The target is an archaeal DUF59 domain-containing protein, or possibly one domain of it: MNKQEILRILEKIYDPEHPVSVVEMGIVEEDDIEIGEKVRVRFKPTSPFCPMGALIGVVIKYGLEKALNQEVDVEVKPGTHVNESMVNSMMKDRKRYEEIINRLISSGQMERFVKL

The starting binder is a nanobody: EVQLVESGGGVVQPGGSLRLSCAASGFTISDYSMYWYRQAAGIERELIASIAPNGYTYYVDSVKGRFTISRDNSENTMYLQMNSLRAEDTGLYYCAKRVATFDVNSPDPPSLTDVWGQGTLVTVSS

In silico complex, binder last:
């Protein structure tokens, strides 16, 4: 598994506000991907005040974990969002994360953002 | 109070150019995703271009290469430069500010709603 495979998956994960992938928008760049024993991806919301910052993180994590069939660490790129600590804490809490993705799936909204 | 005022519409011949303006008040335009929509008679409004807070621009295929979205933050104004105009570009042009919400602690789904201007009419005819 290499960064190009991760980028190809990310090209099918879309920004909530624009009909464009998180890669094309510059939300995730190649240098934001770390491949070790576990994949880690950092993302940069389009503004520090983006109210969709948590949504973007959840959508990226869900899409990557589904495509790779393994756990992926997703976090806000340091210093790029006012709610960085809250979003990162939520993403690391498996129970909270699963509650949020279940809401998005059951409401039919996840399929708008993740088109694997 | 959030307000958007479009201007710059008019009558132009095919192949001509127009520049539309969207003057914003009550918010800082560069902090939000901003949109241009077009509505031809008898048709629903359609997205034609957008600009994200980070400066990324999106265009639908029918205007790509002919239209350019931009903003001037010192004037708090968004623009649409329209070149090589065609008859099918005739319509009422609206700018919009997107209001987006998502609360991780709420059962409510993500919400995307737009605040609209009144529109400015563009007529492309010989």
């Amino acid at each position: 598994m290499n960064k190009q495979e991760i980028l190809r998956i990310l090209e099918k994960i879309y920004d909530p506000e624009h009909p464009v992938s998180v890669v094309e928008m510059g939300i995730v760049e190649e240098d934001d991907i770390e491949i070790g024993e576990k994949v880690r991806v950092r993302f940069k919301p389009t503004s520090p005040f983006c109210p969709m910052g948590a949504l973007i993180g959840v959508v990226i994590k869900y899409g990557l974990e589904k495509a790779l069939n393994q756990e992926v660490d997703v976090e806000v790129k340091p210093g790029t969002h006012v709610n960085e600590s809250m979003v990162n804490s939520m993403m690391k809490d498996r129970k909270r994360y699963e509650e949020i993705i279940n809401r998005l799936i059951s409401s039919g909204q996840m399929e708008r953002f993740v088109k694997l | 109070e959030v307000q958007l005022v479009e201007s710059g519409g008019g009558v132009v011949q095919p192949g001509g150019s127009l520049r539309l303006s969207c003057a914003a008040s009550g918010f800082t335009i560069s902090d939000y995703s901003m949109y241009w929509y077009r509505q031809a008679a008898g048709i629903e409004r359609e997205l034609i271009a957008s600009i994200a807070p980070n400066g990324y621009t999106y265009y639908v295929d029918s205007v790509k290469g002919r239209f350019t979205i931009s903003r001037d933050n010192s004037e708090n104004t968004m623009y649409l430069q329209m070149n090589s105009l065609r008859a099918e570009d005739t319509g009422l042009y609206y700018c919009a500010k997107r209001v987006a919400t998502f609360d991780v602690n709420s059962p409510d789904p993500p919400s995307l709603t737009d605040v609209w201007g009144q529109g400015t009419l563009v007529t492309v005819s010989s």

Residues are numbered sequentially along each chain, not by an antibody scheme. The nanobody's first two binding loops, CDR1 and CDR2, gather around target Glu17 and His18, with CDR2 extending to target Met25 and Thr46. CDR3 also meets target Glu17, then covers a greasy patch of target Leu55, Ile100 and Leu104, bordered by Arg96 and Arg103.

All structures and outcomes here are computed, and none is measured in a laboratory. Each trial changes the working design, the best so far, and is ranked against it.

## Trial 1: Ser33Thr and Asp108Ala

Ser33 in CDR1 hydrogen-bonds to target Glu17 and His18, while Asp108 in CDR3 only grazes target Arg103. The pair ranks worse and is dropped. Thr33 keeps the bond to Glu17 but merely rests against His18, which loses contact with binder Tyr35 and Ala52. The added methyl group may crowd this spot, though either change could be responsible.

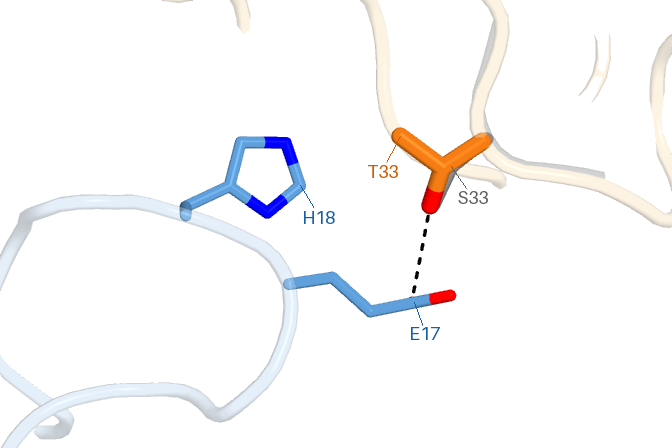
Ser33Thr beside target Glu17 and His18, with the old side chain gray, the new one orange and target residues blue. Each close-up shows one of several predicted models, with close polar atoms joined by dashes; the text follows the consensus of the predictions, so the two can differ.

## Trial 2: Asp108Glu

Binder Asp108, at the fringe of target Arg103, grows by one carbon. The ranking is about the same, so aspartate stays. Glu108 hydrogen-bonds to Arg103 through its backbone, and the side chain's length seems to matter little.

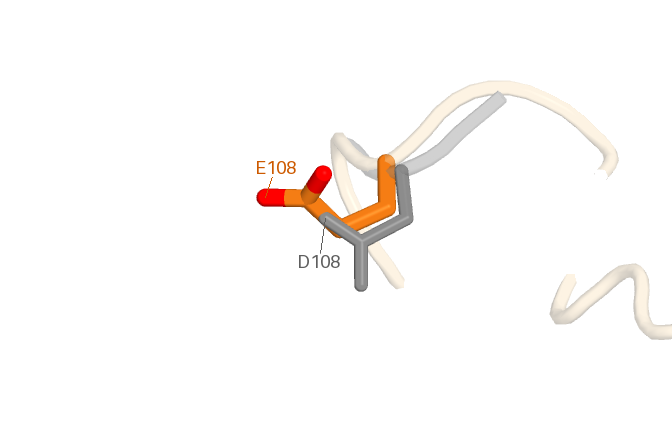
Asp108Glu, with no target residue near enough to draw.

## Trial 3: Ser33Pro and Val104Leu

Binder Ser33 bonds to target Glu17 and His18. In CDR3, Val104 lies against target Ile100 and makes a backbone bond to target Arg103. This variant ranks worse and is set aside. Pro33, lacking a hydroxyl, loses both bonds, while Leu104 shifts to target Ala54, Met86, Met90 and Arg96. Either disturbance could explain the decline.

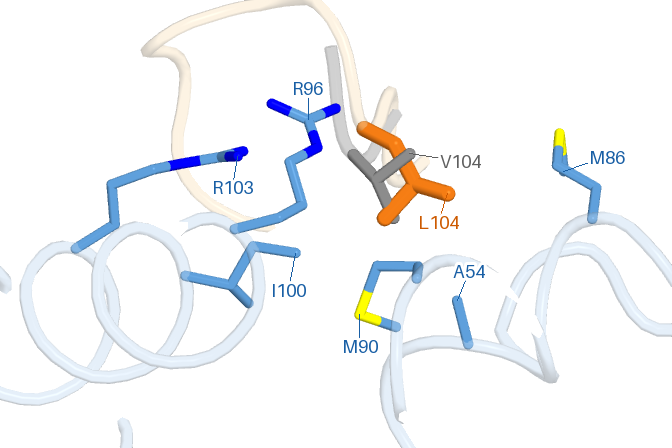
Val104Leu among target Ala54, Met86, Met90, Arg96, Ile100 and Arg103.

## Trial 4: Leu112Tyr

Leu112 in CDR3 makes only glancing contact with target Pro16, Glu17 and Met52. With tyrosine the nanobody ranks better, and it becomes the working design. Tyr112 hydrogen-bonds to the backbone of Pro16, and its longer reach and polar tip probably explain the gain. Elsewhere, binder Phe102 picks up target Leu104, while binder Arg98 loses its bond to the backbone of target Glu17.

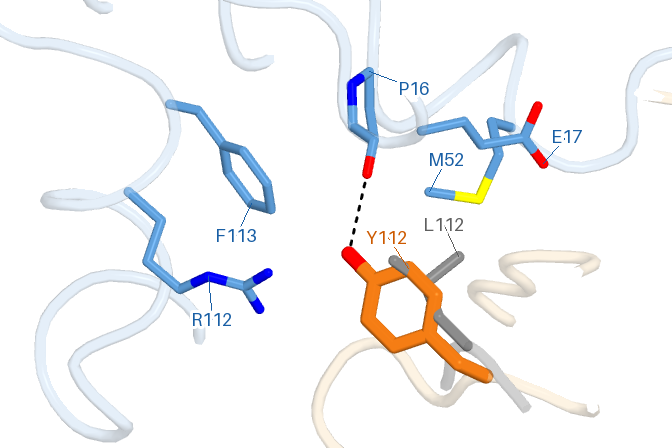
Leu112Tyr with target Pro16, Glu17, Met52, Arg112 and Phe113.

## Trial 5: Ser33Asn and Asp108Leu

These changes replace the serine bonded to target Glu17 and His18 and the aspartate skirting target Arg103. Together they rank far worse, and neither is kept. Asn33 touches both of serine's partners but bonds only to Glu17, and Leu108 remains peripheral. The lost bond may be costly, as may a greasy leucine with little to cover it.

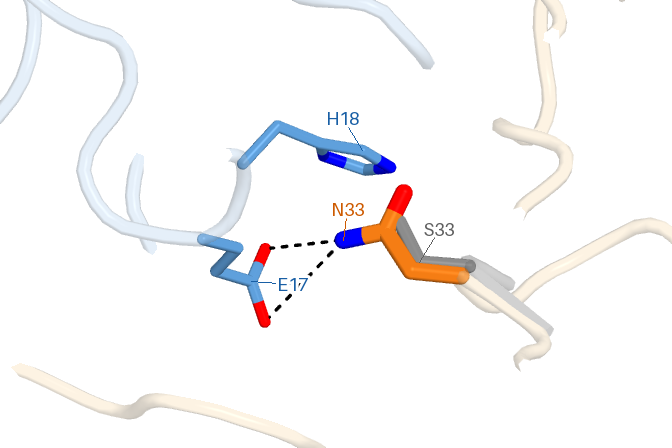
Ser33Asn next to target Glu17 and His18.

## Trial 6: Val99Ser and Asp103Pro

In CDR3, Val99 brushes target Glu17 and Pro51, and the backbone of Asp103 bonds to target Arg103. The result ranks worse, leaving the working design as it is. Neither new residue holds a steady contact, and binder Val104 lets go of target Ile100 and Arg103. Proline's restricted backbone may reshape the loop, which would also fit the new bond from binder Pro107 to target Arg103.

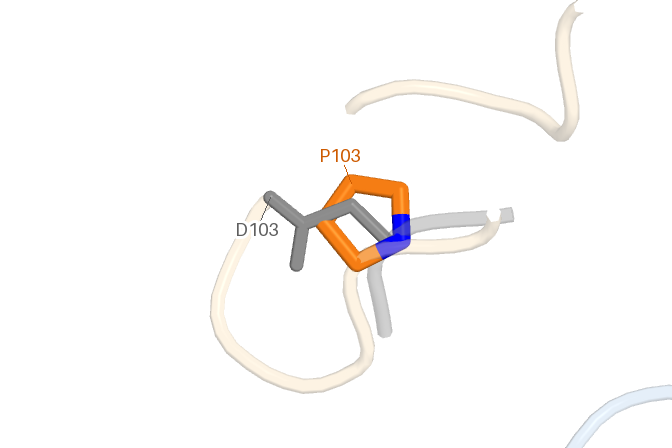
Asp103Pro, with no target residue close enough to show.

## Trial 7: Pro53Asn and Asn105Asp

Pro53 in CDR2 sits against target Thr46 and Ser47, and Asn105 in CDR3 hydrogen-bonds to target Arg96. A worse ranking rules out this pair. Asp105 forms a salt bridge with Arg96, but Asn53 keeps only Thr46, and binder Phe102 leaves target Leu104. The lost packing may outweigh the charge pair, since salt bridges near water often add little.

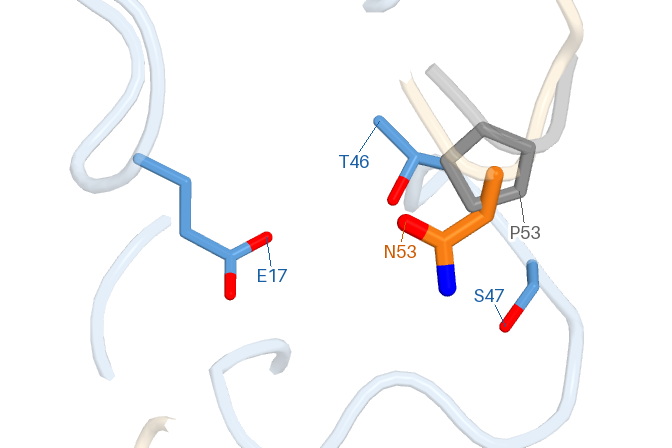
Pro53Asn near target Glu17, Thr46 and Ser47.

## Trial 8: Ala52Leu and Pro107Glu

Ala52 in CDR2 nestles against target His18, while Pro107 in CDR3 hardly reaches target Arg103. The variant ranks far worse and is discarded. Leu52 adds contacts with target Met25 and Thr46, but binder Ser33 loses its bond to target His18, and binder Tyr35 its bond to target Glu17. Leucine's bulk plausibly pries these apart, although Glu107 may contribute.

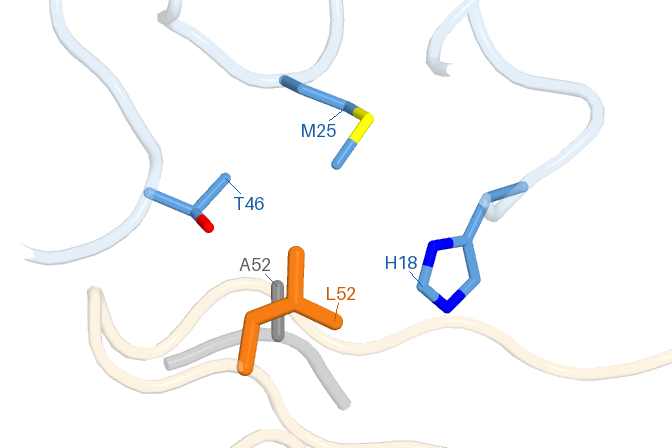
Ala52Leu against target His18, Met25 and Thr46.

## Trial 9: Asp103Ser and Ser106Ala

Both CDR3 residues bond to target Arg103 through their backbones. Their replacements rank worse, so the originals remain. Both bonds survive, and the only loss is between binder Phe102 and target Leu104. The contacts do not clearly explain this result.

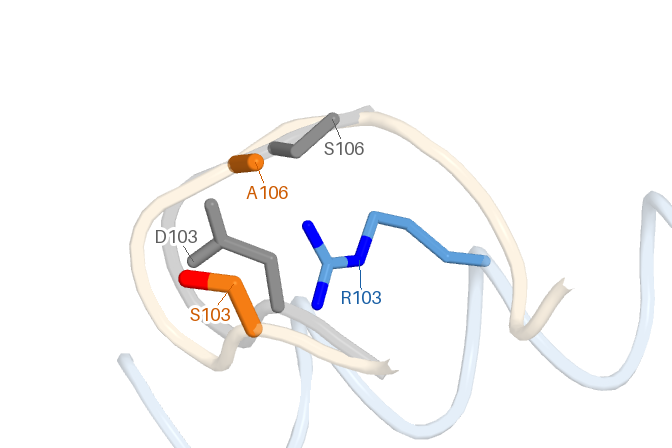
Ser106Ala and Asp103Ser around target Arg103.

## Trial 10: Ala100Ser and Pro110Ile

In CDR3, Ala100 touches target Glu17 and Met52, with a backbone bond to the former. Binder Pro110 lies on target Leu55, Leu104 and Gln109. The design ranks better, and both changes carry forward.

Ser100 hydrogen-bonds to Glu17 and still touches Met52. Ile110 keeps proline's partners, reaches target Phe113 and adds a backbone bond to Gln109. A hydroxyl suits the acidic glutamate, and a larger hydrophobic side chain suits the greasy patch, so either change may drive the gain.

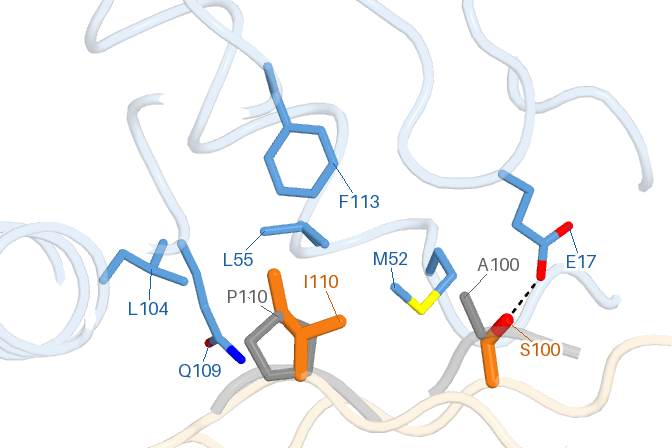
Pro110Ile and Ala100Ser with target Glu17, Met52, Leu55, Leu104, Gln109 and Phe113.

## Trial 11: Tyr56Lys and Val104Pro

Tyr56 in CDR2 leans on target Glu24 and Met25, and binder Val104 meets target Ile100 and Arg103. This combination ranks better and joins the working design. Lys56 touches only Met25, and Pro104 keeps valine's contacts, so no new contact accounts for the gain. Proline may steady the loop, or lysine may benefit from the nearby negative charge of Glu24.

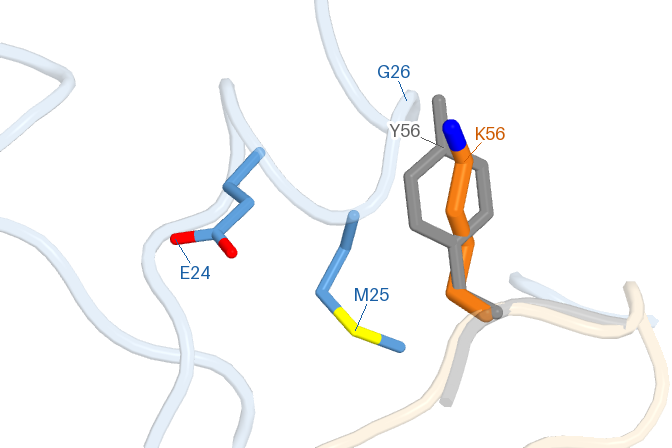
Tyr56Lys beside target Glu24, Met25 and Gly26.

## Trial 12: Ser33Pro and Lys56Phe

Binder Ser33 still bonds to target Glu17 and His18, while binder Lys56 rests on target Met25. Changing both ranks worse, and the working design stands. Phe56 spreads over target Val20, Glu24 and Met25, but Pro33 again forms neither bond. The wider packing apparently cannot make up for losing the hydroxyl, the positive charge or both.

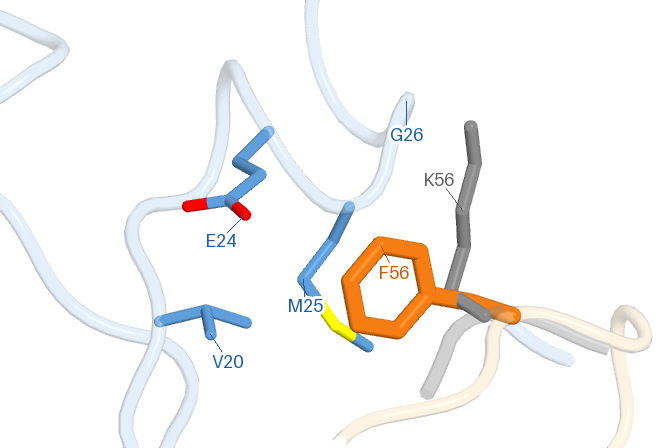
Lys56Phe with target Val20, Glu24, Met25 and Gly26.

## Trial 13: Ser33Asn and Ala52Ser

Binder Ser33 and Ala52 share target His18, with the serine also bonding to target Glu17 and the alanine touching target Thr46. The pair ranks worse and is not adopted. Asn33 makes both bonds this time, yet binder Tyr35 slips off His18, and neither Ser52 nor binder Pro53 packs against Thr46. This suggests that a close fit matters as well as hydrogen bonds.

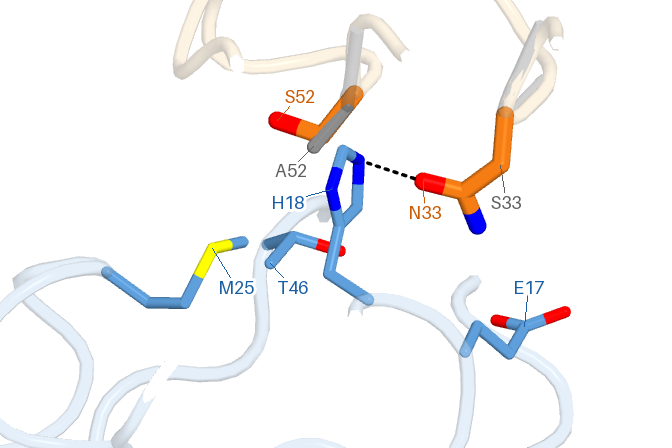
Ser33Asn and Ala52Ser among target Glu17, His18, Met25 and Thr46.

## Trial 14: Tyr35Arg

Tyr35 in CDR1 bonds to the backbone of target Glu17 and lies against target His18. The ranking is essentially unchanged, and tyrosine is retained. Arg35 only skims target Glu17 and Pro19, and binder Ser33 loses its bonds too. The contacts do not explain why this is tolerated, a warning against treating those bonds as indispensable.

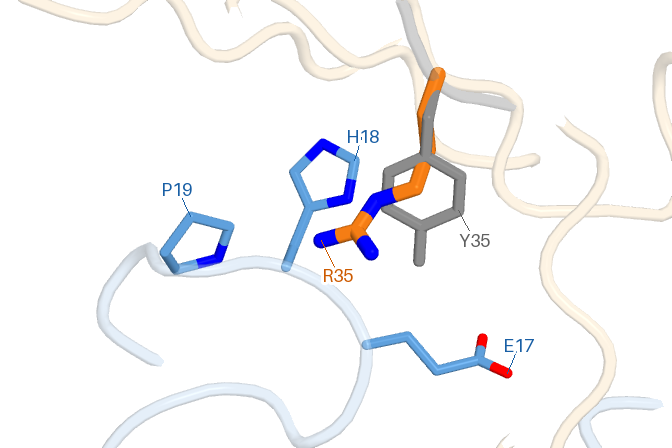
Tyr35Arg near target Glu17, His18 and Pro19.

## Trial 15: Tyr58Asp and Tyr112Thr

Tyr58 in CDR2 covers target Pro19 and Val20, and binder Tyr112 bonds to the backbone of target Pro16. Without these tyrosines the design ranks far worse, so both stay. Asp58 touches only Val20, and Thr112 has no steady contact. Threonine is probably too short, and a charge is a poor match for the nonpolar patch, but the two effects cannot be separated.

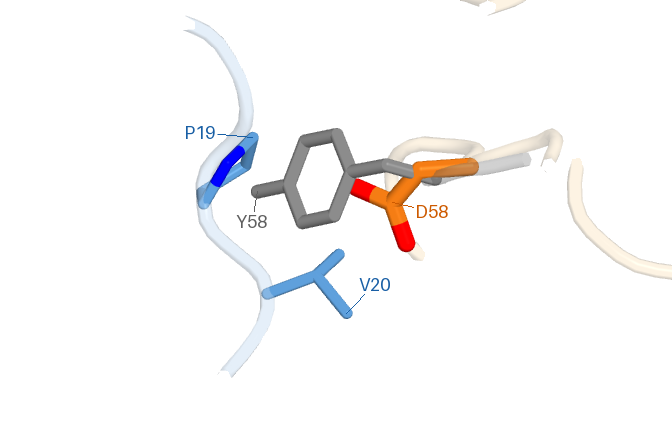
Tyr58Asp beside target Pro19 and Val20.

## The resulting design

The best design carries Tyr56Lys, Ala100Ser, Val104Pro, Pro110Ile and Leu112Tyr. It ranks far better than the start, and its interface is predicted with confidence.

Its sequence is: EVQLVESGGGVVQPGGSLRLSCAASGFTISDYSMYWYRQAAGIERELIASIAPNGKTYYVDSVKGRFTISRDNSENTMYLQMNSLRAEDTGLYYCAKRVSTFDPNSPDPISYTDVWGQGTLVTVSS

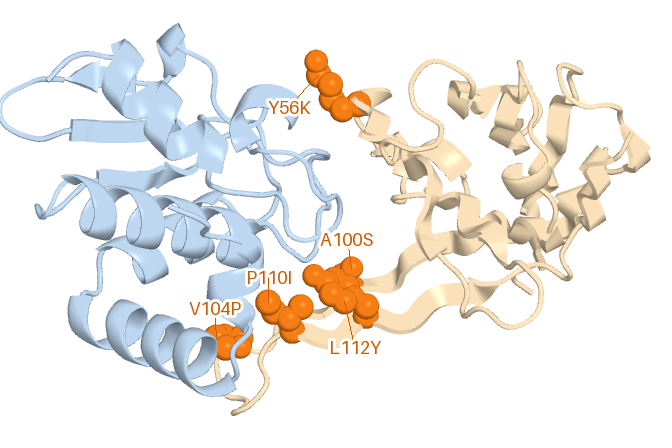
The whole final complex, with the target pale blue, the binder pale orange and side chains that differ from the start as orange spheres.

Around target Glu17 and His18, the predictions favor small binder residues: serine at 33 and 100, and alanine at 52. Nearby, they favor binder Pro53 against target Thr46 and Ser47, and binder Tyr58 over target Pro19 and Val20. Binder Tyr112, which reaches the backbone of target Pro16, is the only gain traced to a single change.

On the target's greasy patch, the favored design presents hydrophobic Phe102, Pro104 and Ile110. The evidence for Ile110 is shared with binder Ser100, and that for Pro104 with binder Lys56.

The predictions discourage replacing binder Ser33, enlarging Ala52, placing proline at 103, or trading the tyrosines at 58 and 112 for short polar residues, though each warning rests on paired changes. Overall, they favor added contacts that preserve the surrounding fit.